# Designing a minibinder against alkaline shock protein 23

How can a small protein cover an oily surface with charged groups at its edges? This site on bacterial alkaline shock protein 23 posed that problem. Its helices displayed valine, leucine, isoleucine and methionine near acidic and basic side chains. Burying nonpolar groups is generally favorable, whereas stripping water from a charge carries a cost.

Target sequence: METEKNGYALNNEEFGTVKIANDVVAMIAGLAATEVDGVGAMVGNITNELMGKVGMKKQTKGVKVDILDGNVSVELAVTMEYGFNIPTTCNKVQEKVKNAIETMTGFKVSDVNIRIVGIKMASEK

Starting binder sequence: SEVNILVLELDDRVYVFLLDEEGKIREEITVPRSDENERRAIREMIEIARERGYNVREIQILRQ

Computed backbone of the complex, before any changes:
């Protein structure tokens, strides 16, 4: 039990808890980010896409999470929808992701970094 | 075959995930947030796991 810090307490008997915790935080971050109007899609070239079933694996795509001593650093790769104010939308994403992770897990989020990899048009690419 | 079920109550939705031993998502159910819908979604995911021969080891629920 490496993390004696107060930020993670739902450890049962799973030695792989750190791995599961990273995946849980990544899922929260992805879900929270996509709830913000103006966020198009999470973008990733991860091998997990090749192994996932149709419609079953989207929540960790485009999310990288690093957890150290209960401090979380999140990197998001997203597209933005056309017509949204990008700085405002990014601020909303950062706030929503940080708030979701902190309230649901008790971890402290040190940063949420957003990389915009493209703008998604309404009916074309 | 052991799997975990992860339940996330986020905003106005409940997400129920079936996670394999590697932490990969095998199934996902999303429903509007309510106690009734959450219980039904969890029950449904348990049935899916049973149908696929998985043994559900743990159900973890996190709430915003």
């Amino acid at each position: 039990m490496e993390t004696e810090k107060n930020g993670y307490a739902l450890n049962n008997e799973e030695f792989g808890t750190v791995k599961i915790a990273n995946d849980v935080v990544a899922m929260i971050a992805g879900l929270a980010a996509t709830e913000v109007d103006g966020v198009g899609a999470m973008v990733g070239n991860i091998t997990n896409e090749l192994m996932g079933k149709v419609g079953m694996k989207k929540q960790t795509k485009g999310v990288k999470v690093d957890i150290l001593d209960g401090n979380v650093s999140v990197e998001l790769a997203v597209t933005m929808e056309y017509g949204f104010n990008i700085p405002t939308t990014c601020n909303k994403v950062q706030e929503k992701v940080k708030n979701a992770i902190e309230t649901m897990t008790g971890f402290k989020v040190s940063d949420v970094n957003i990389r915009i990899v493209g703008i998604k048009m309404a009916s074309e690419k | 075959s052991e799997v975990n079920i992860l339940v996330l109550e986020l905003d106005d939705r409940v997400y129920v995930f079936l996670l394999d031993e590697e932490g990969k998502i095998r199934e996902e159910i999303t429903v509007p947030r309510s106690d009734e819908n959450e219980r039904r979604a969890i029950r449904e995911m348990i049935e899916i796991a049973r149908e696929r021969g998985y043994n559900v080891r743990e159900i973890q629920i996190l709430r915003q």

All structures and binding effects described here were computed, and none was measured in a laboratory.

In the starting model, the binder's strands lay against the target's helices, with Leu6 and Leu8 on the first strand, Leu10 in the following loop, and Tyr15 and Phe17 on the second strand. Each variant was made from the best design so far, called the parent, and compared with it.

## Glu22 to Arg and Arg26 to Lys

Together, these mutations brought a large predicted loss. The binder's loop residue Glu22 had only grazed target Lys19 and Asp23, while Arg26, on the third strand, had no lasting target contact. The variant could not be placed reliably. Such sparse contacts did not explain the loss, and neither mutation could be blamed alone.

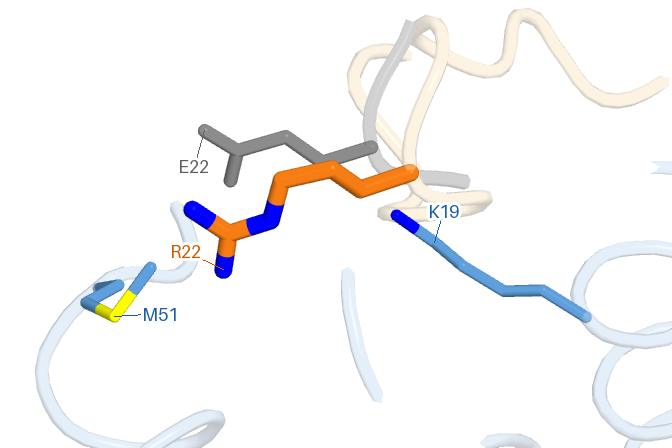
Glu22 (gray) to Arg (orange) is overlaid on the parent's pose, with target Lys19 and Met51 in blue. These views use one predicted model apiece and draw its polar contacts as dashes; the description keeps to bonds found in a majority of the models.

## Leu10 to Asp

Predicted affinity was lower with aspartate at binder position 10. The loop leucine had rested against target Leu31 and Ala32, and its replacement left no dependable binding pose. A short, charged side chain was probably a poor partner for these nonpolar residues.

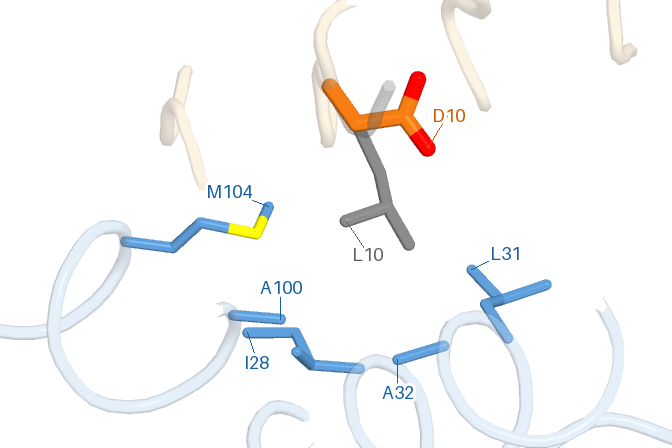
Leu10 to Asp is overlaid on the parent's pose near target Ile28, Leu31, Ala32 and Met104.

## Tyr15 to Ile and Arg26 to Ile

The modelled interface deteriorated sharply with this pair. Binder Tyr15 had packed against target Leu31 and hydrogen-bonded to Glu35, whereas binder Arg26 had no steady partner. No convincing pose emerged. Losing tyrosine's ring and hydroxyl was a plausible cause, although the two mutations were not separated.

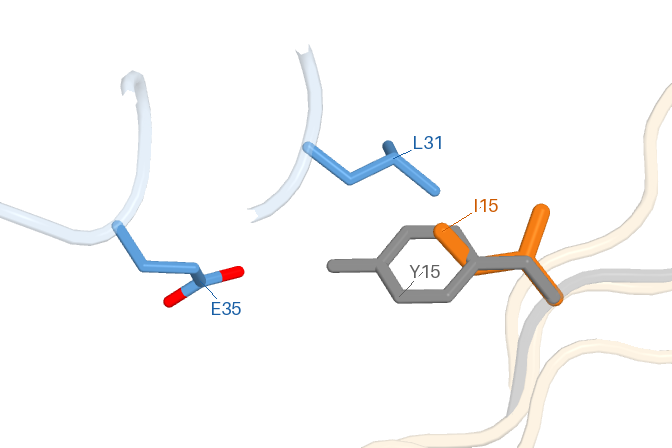
Tyr15 to Ile appears on the parent's pose with target Leu31 and Glu35.

## Leu8 to Trp

Tryptophan at position 8 was predicted to diminish binding greatly. The first-strand leucine had nestled against target Ile28 and Met104, but the variant's placement was uncertain. Both side chains are hydrophobic, which suggested that the rigid indole was too large or awkwardly shaped for the space.

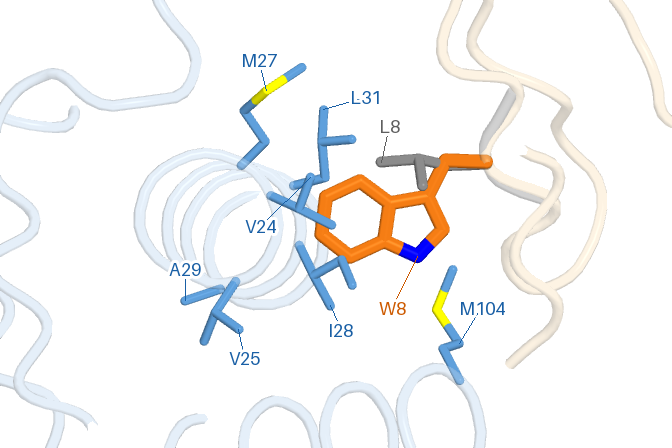
Leu8 to Trp is superimposed on the parent's pose amid target residues including Met27, Ile28 and Met104.

## Leu6 to Lys

Replacing Leu6 with lysine was expected to hurt binding badly. This first-strand leucine had covered target Val24 and Met27, and the variant lacked a trustworthy pose. Those oily side chains probably offered nothing to compensate for burying lysine's charged tip.

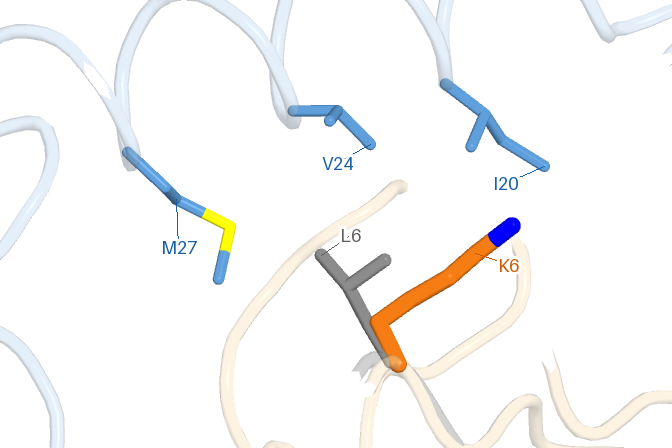
Leu6 to Lys is shown on the parent's pose beside target Ile20, Val24 and Met27.

## Glu9 to Tyr

A predicted loss followed the mutation of Glu9 to tyrosine. The first-strand glutamate had only brushed target Met104, and no reliable arrangement was found for the variant. The contacts left this outcome unexplained.

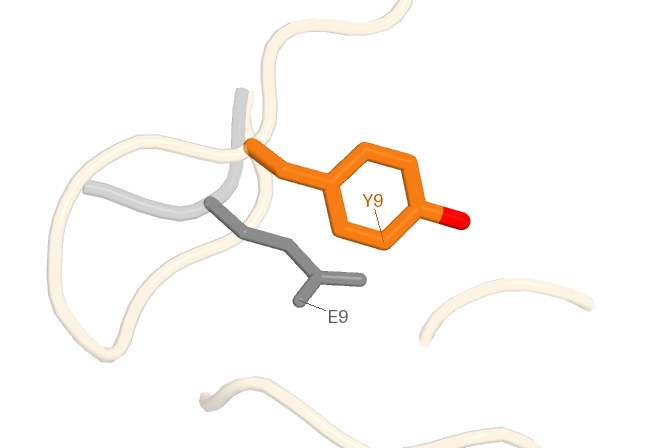
Glu9 to Tyr is shown with no target residue near enough to draw.

## Lys24 to Ile

Predicted affinity was essentially unchanged by isoleucine at position 24, so the parent was retained. The loop lysine had skimmed target Lys57, whereas isoleucine lay against target Gly55 in a shifted pose. Binder Ile25 gained packing against target Met56, while binder Leu19 lost target Met27. These changes may have offset one another.

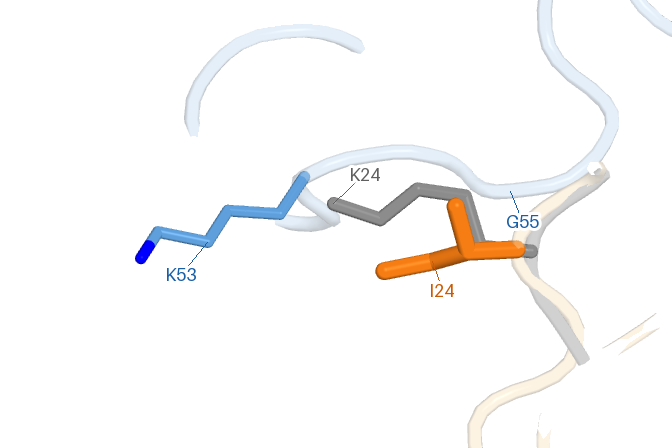
Lys24 to Ile appears with target Lys53 and Gly55, the parent overlaid on the new pose.

## Gln64 to Trp

With tryptophan replacing the binder's terminal glutamine, predicted affinity was far lower. Gln64 had leaned on target Met104, and the variant could not be positioned with confidence. Although aromatic rings often pair well with methionine, this one may have crowded the neighboring surface.

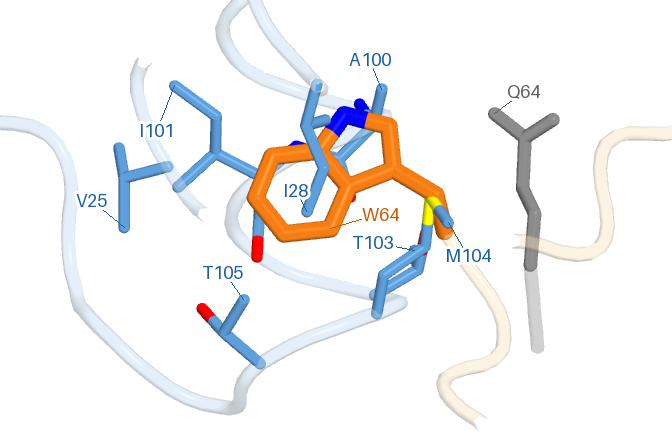
Gln64 to Trp is overlaid on the parent's pose near target residues including Ala100, Thr103 and Met104.

## Phe17 to Asn

The modelled interface deteriorated when Phe17 became asparagine. From the second strand, the ring had spanned target Met27, Leu31 and Gln59. The variant had no well-defined pose, probably because a small polar amide could not replace that broad nonpolar surface.

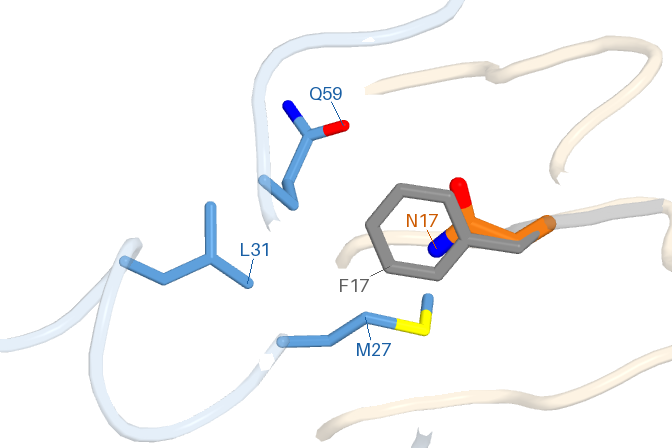
Phe17 to Asn is placed on the parent's pose with target Met27, Leu31 and Gln59.

## Lys24 to Glu

Glutamate at position 24 was predicted to boost binding, and this variant became the parent. As the pose shifted, the loop exchanged its faint contact with target Lys57 for packing against Gly55. Binder Gly23 gained a backbone hydrogen bond to target Lys57, and binder Leu19 left target Met27.

Isoleucine had also removed the positive charge and reached Gly55, without a predicted gain. The advantage therefore more plausibly came from the new hydrogen bond, or from placing a negative charge in the vicinity of target Lys57.

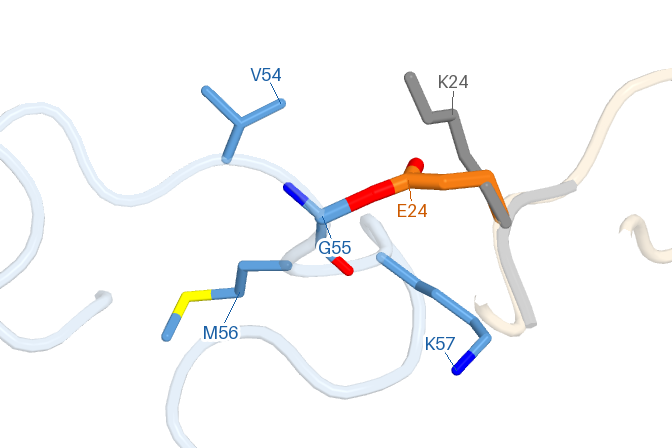
Lys24 to Glu appears with target Val54, Gly55, Met56 and Lys57, the earlier binder overlaid on the new pose.

## Glu9 to Ala

Trimming Glu9 to alanine brought a large predicted gain, and Ala9 was carried forward alongside Glu24. Position 9 still only brushed target Met104, but the binder moved. Its Leu8 gained target Met27 and its Ile25 met target Gln59, while its Glu24 left target Gly55. Binder Asp11 lost both a salt bridge to target Lys96 and an unfavorable approach to target Glu35.

Tyrosine had also removed the charge, on the earlier parent, yet gave a predicted loss. Alanine's small size may thus have mattered, perhaps letting the strand settle more favorably.

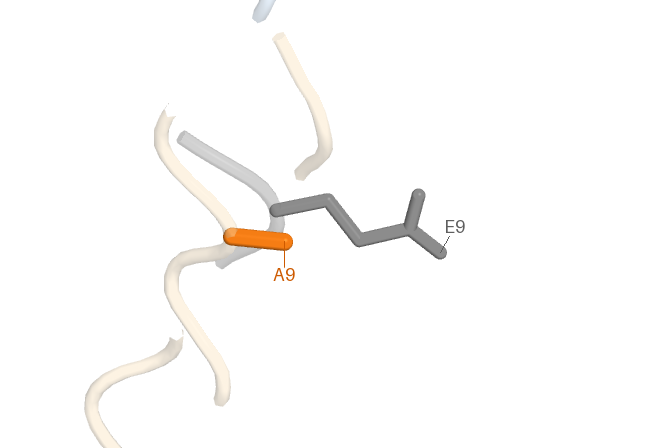
Glu9 to Ala is shown without target residues, none being close enough to draw.

## Leu10 to Asp with Ala9 and Glu24

On this parent, aspartate at position 10 was expected to hurt binding severely. The leucine now contacted target Met104 as well as Leu31 and Ala32, and the variant again had no reliable placement. The repeated loss supported a need for nonpolar packing here.

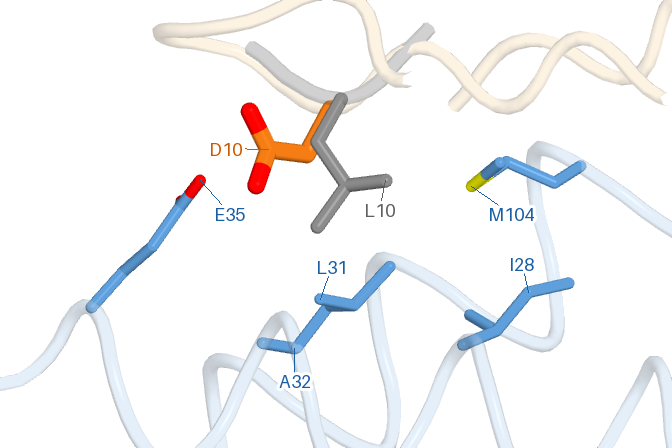
Leu10 to Asp is overlaid on the parent's pose with target Leu31, Ala32, Glu35 and Met104.

## Leu6 to Phe

Phenylalanine at position 6 was predicted to diminish binding. Leucine had touched target Val24 and Met27, but the ring kept only Val24 in an altered pose. Binder Asp12 gained packing against target Glu35 and a salt bridge to Lys96, evidently without compensating. Together with the lysine variant, this suggested that position 6 needed a suitable shape as well as hydrophobicity.

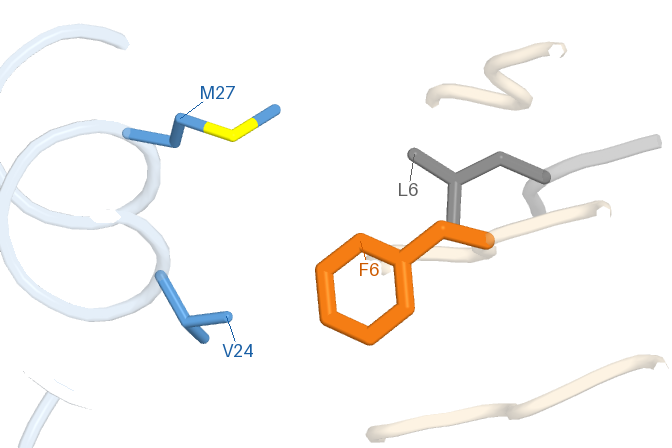
Leu6 to Phe is shown beside target Val24 and Met27.

## Phe17 to Lys

Predicted affinity was much lower when lysine replaced Phe17. The ring had covered target Met27 and Leu31, whereas lysine reached only Met27. The binder also shifted, separating its Leu8 from target Met27 and its Gln64 from target Ala100. Like asparagine, lysine seemed unable to substitute for a broad hydrophobic face.

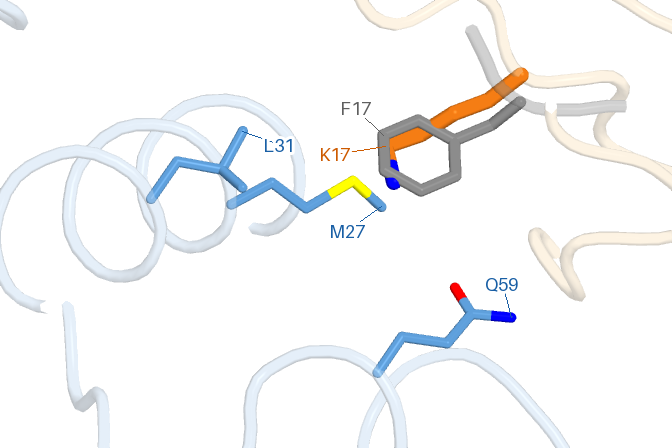
Phe17 to Lys appears with target Met27, Leu31 and Gln59.

## Glu28 to His

Histidine at position 28 produced a large predicted loss. The third-strand glutamate had hydrogen-bonded to target Gln59, while histidine instead lay against target Met51. In the shifted pose, binder Gln64 lost target Ala100, and binder Asp11 regained both its salt bridge to target Lys96 and its proximity to the like-charged Glu35. The lost hydrogen bond may have helped orient the binder.

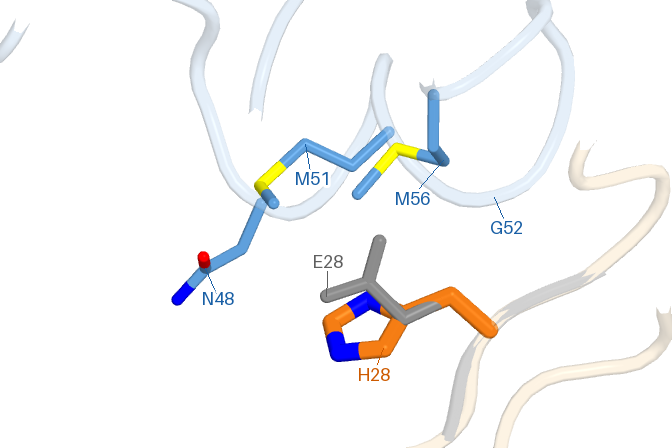
Glu28 to His appears with target Asn48, Met51, Gly52 and Met56, the parent overlaid on the new pose.

## Asp11 to Glu and Asp12 to Lys

The modelled interface improved with these two loop mutations, and both were kept. Binder Asp11 had scarcely reached target Asn99, whereas the longer glutamate packed against target Lys96 and formed a salt bridge with it.

Binder Asp12 had sat near target Glu35, another negative charge. Lysine instead packed against Glu35, made backbone-mediated hydrogen bonds with it, and formed a salt bridge to target Asp37. Binder Arg13 added a backbone hydrogen bond to Glu35. Better charge matching was a likely explanation, although neither mutation could be credited alone.

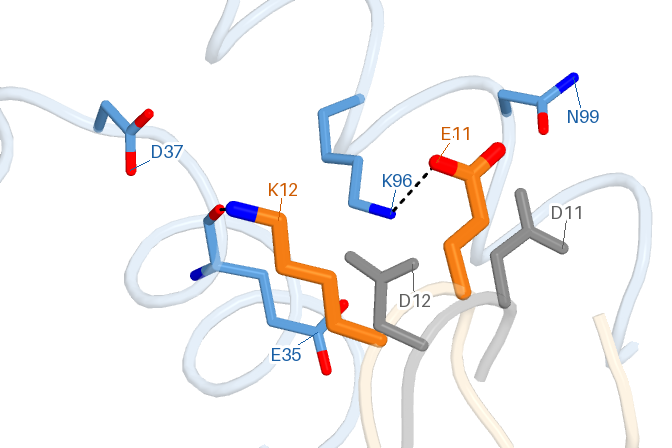
Asp11 to Glu and Asp12 to Lys are shown with target Glu35, Asp37, Lys96 and Asn99.

## What the predictions favored

The best design combined Glu9 to Ala, Asp11 to Glu, Asp12 to Lys and Lys24 to Glu. Its interface was modelled with confidence, and its predicted affinity was far higher than the starting binder's.

Final binder sequence: SEVNILVLALEKRVYVFLLDEEGEIREEITVPRSDENERRAIREMIEIARERGYNVREIQILRQ

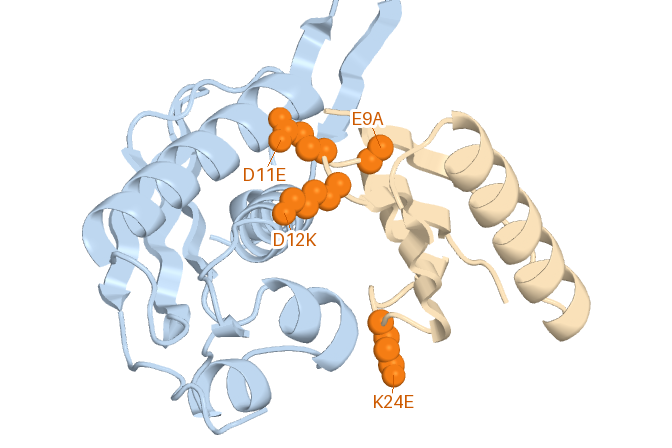
The final complex shows the target in pale blue and the binder in pale orange, with side chains that differ from the start as orange spheres.

The predictions favored a closely fitted hydrophobic center. Leucines at binder positions 6, 8 and 10 covered target Val24, Met27, Ile28, Leu31, Ala32 and Met104. The binder's Phe17 laid a ring across target Met27 and Leu31, its Tyr15 combined packing with a hydrogen bond to target Glu35, and its Leu62 and Gln64 rested against target Met104.

Around that center, they favored a small residue at binder position 9, glutamates at 24 and 28, and the Glu11 and Lys12 pair facing target Lys96 and Asp37. They argued against charged or small polar side chains in the hydrophobic center, and against bulky aromatic replacements at binder positions 6, 8, 9 and 64.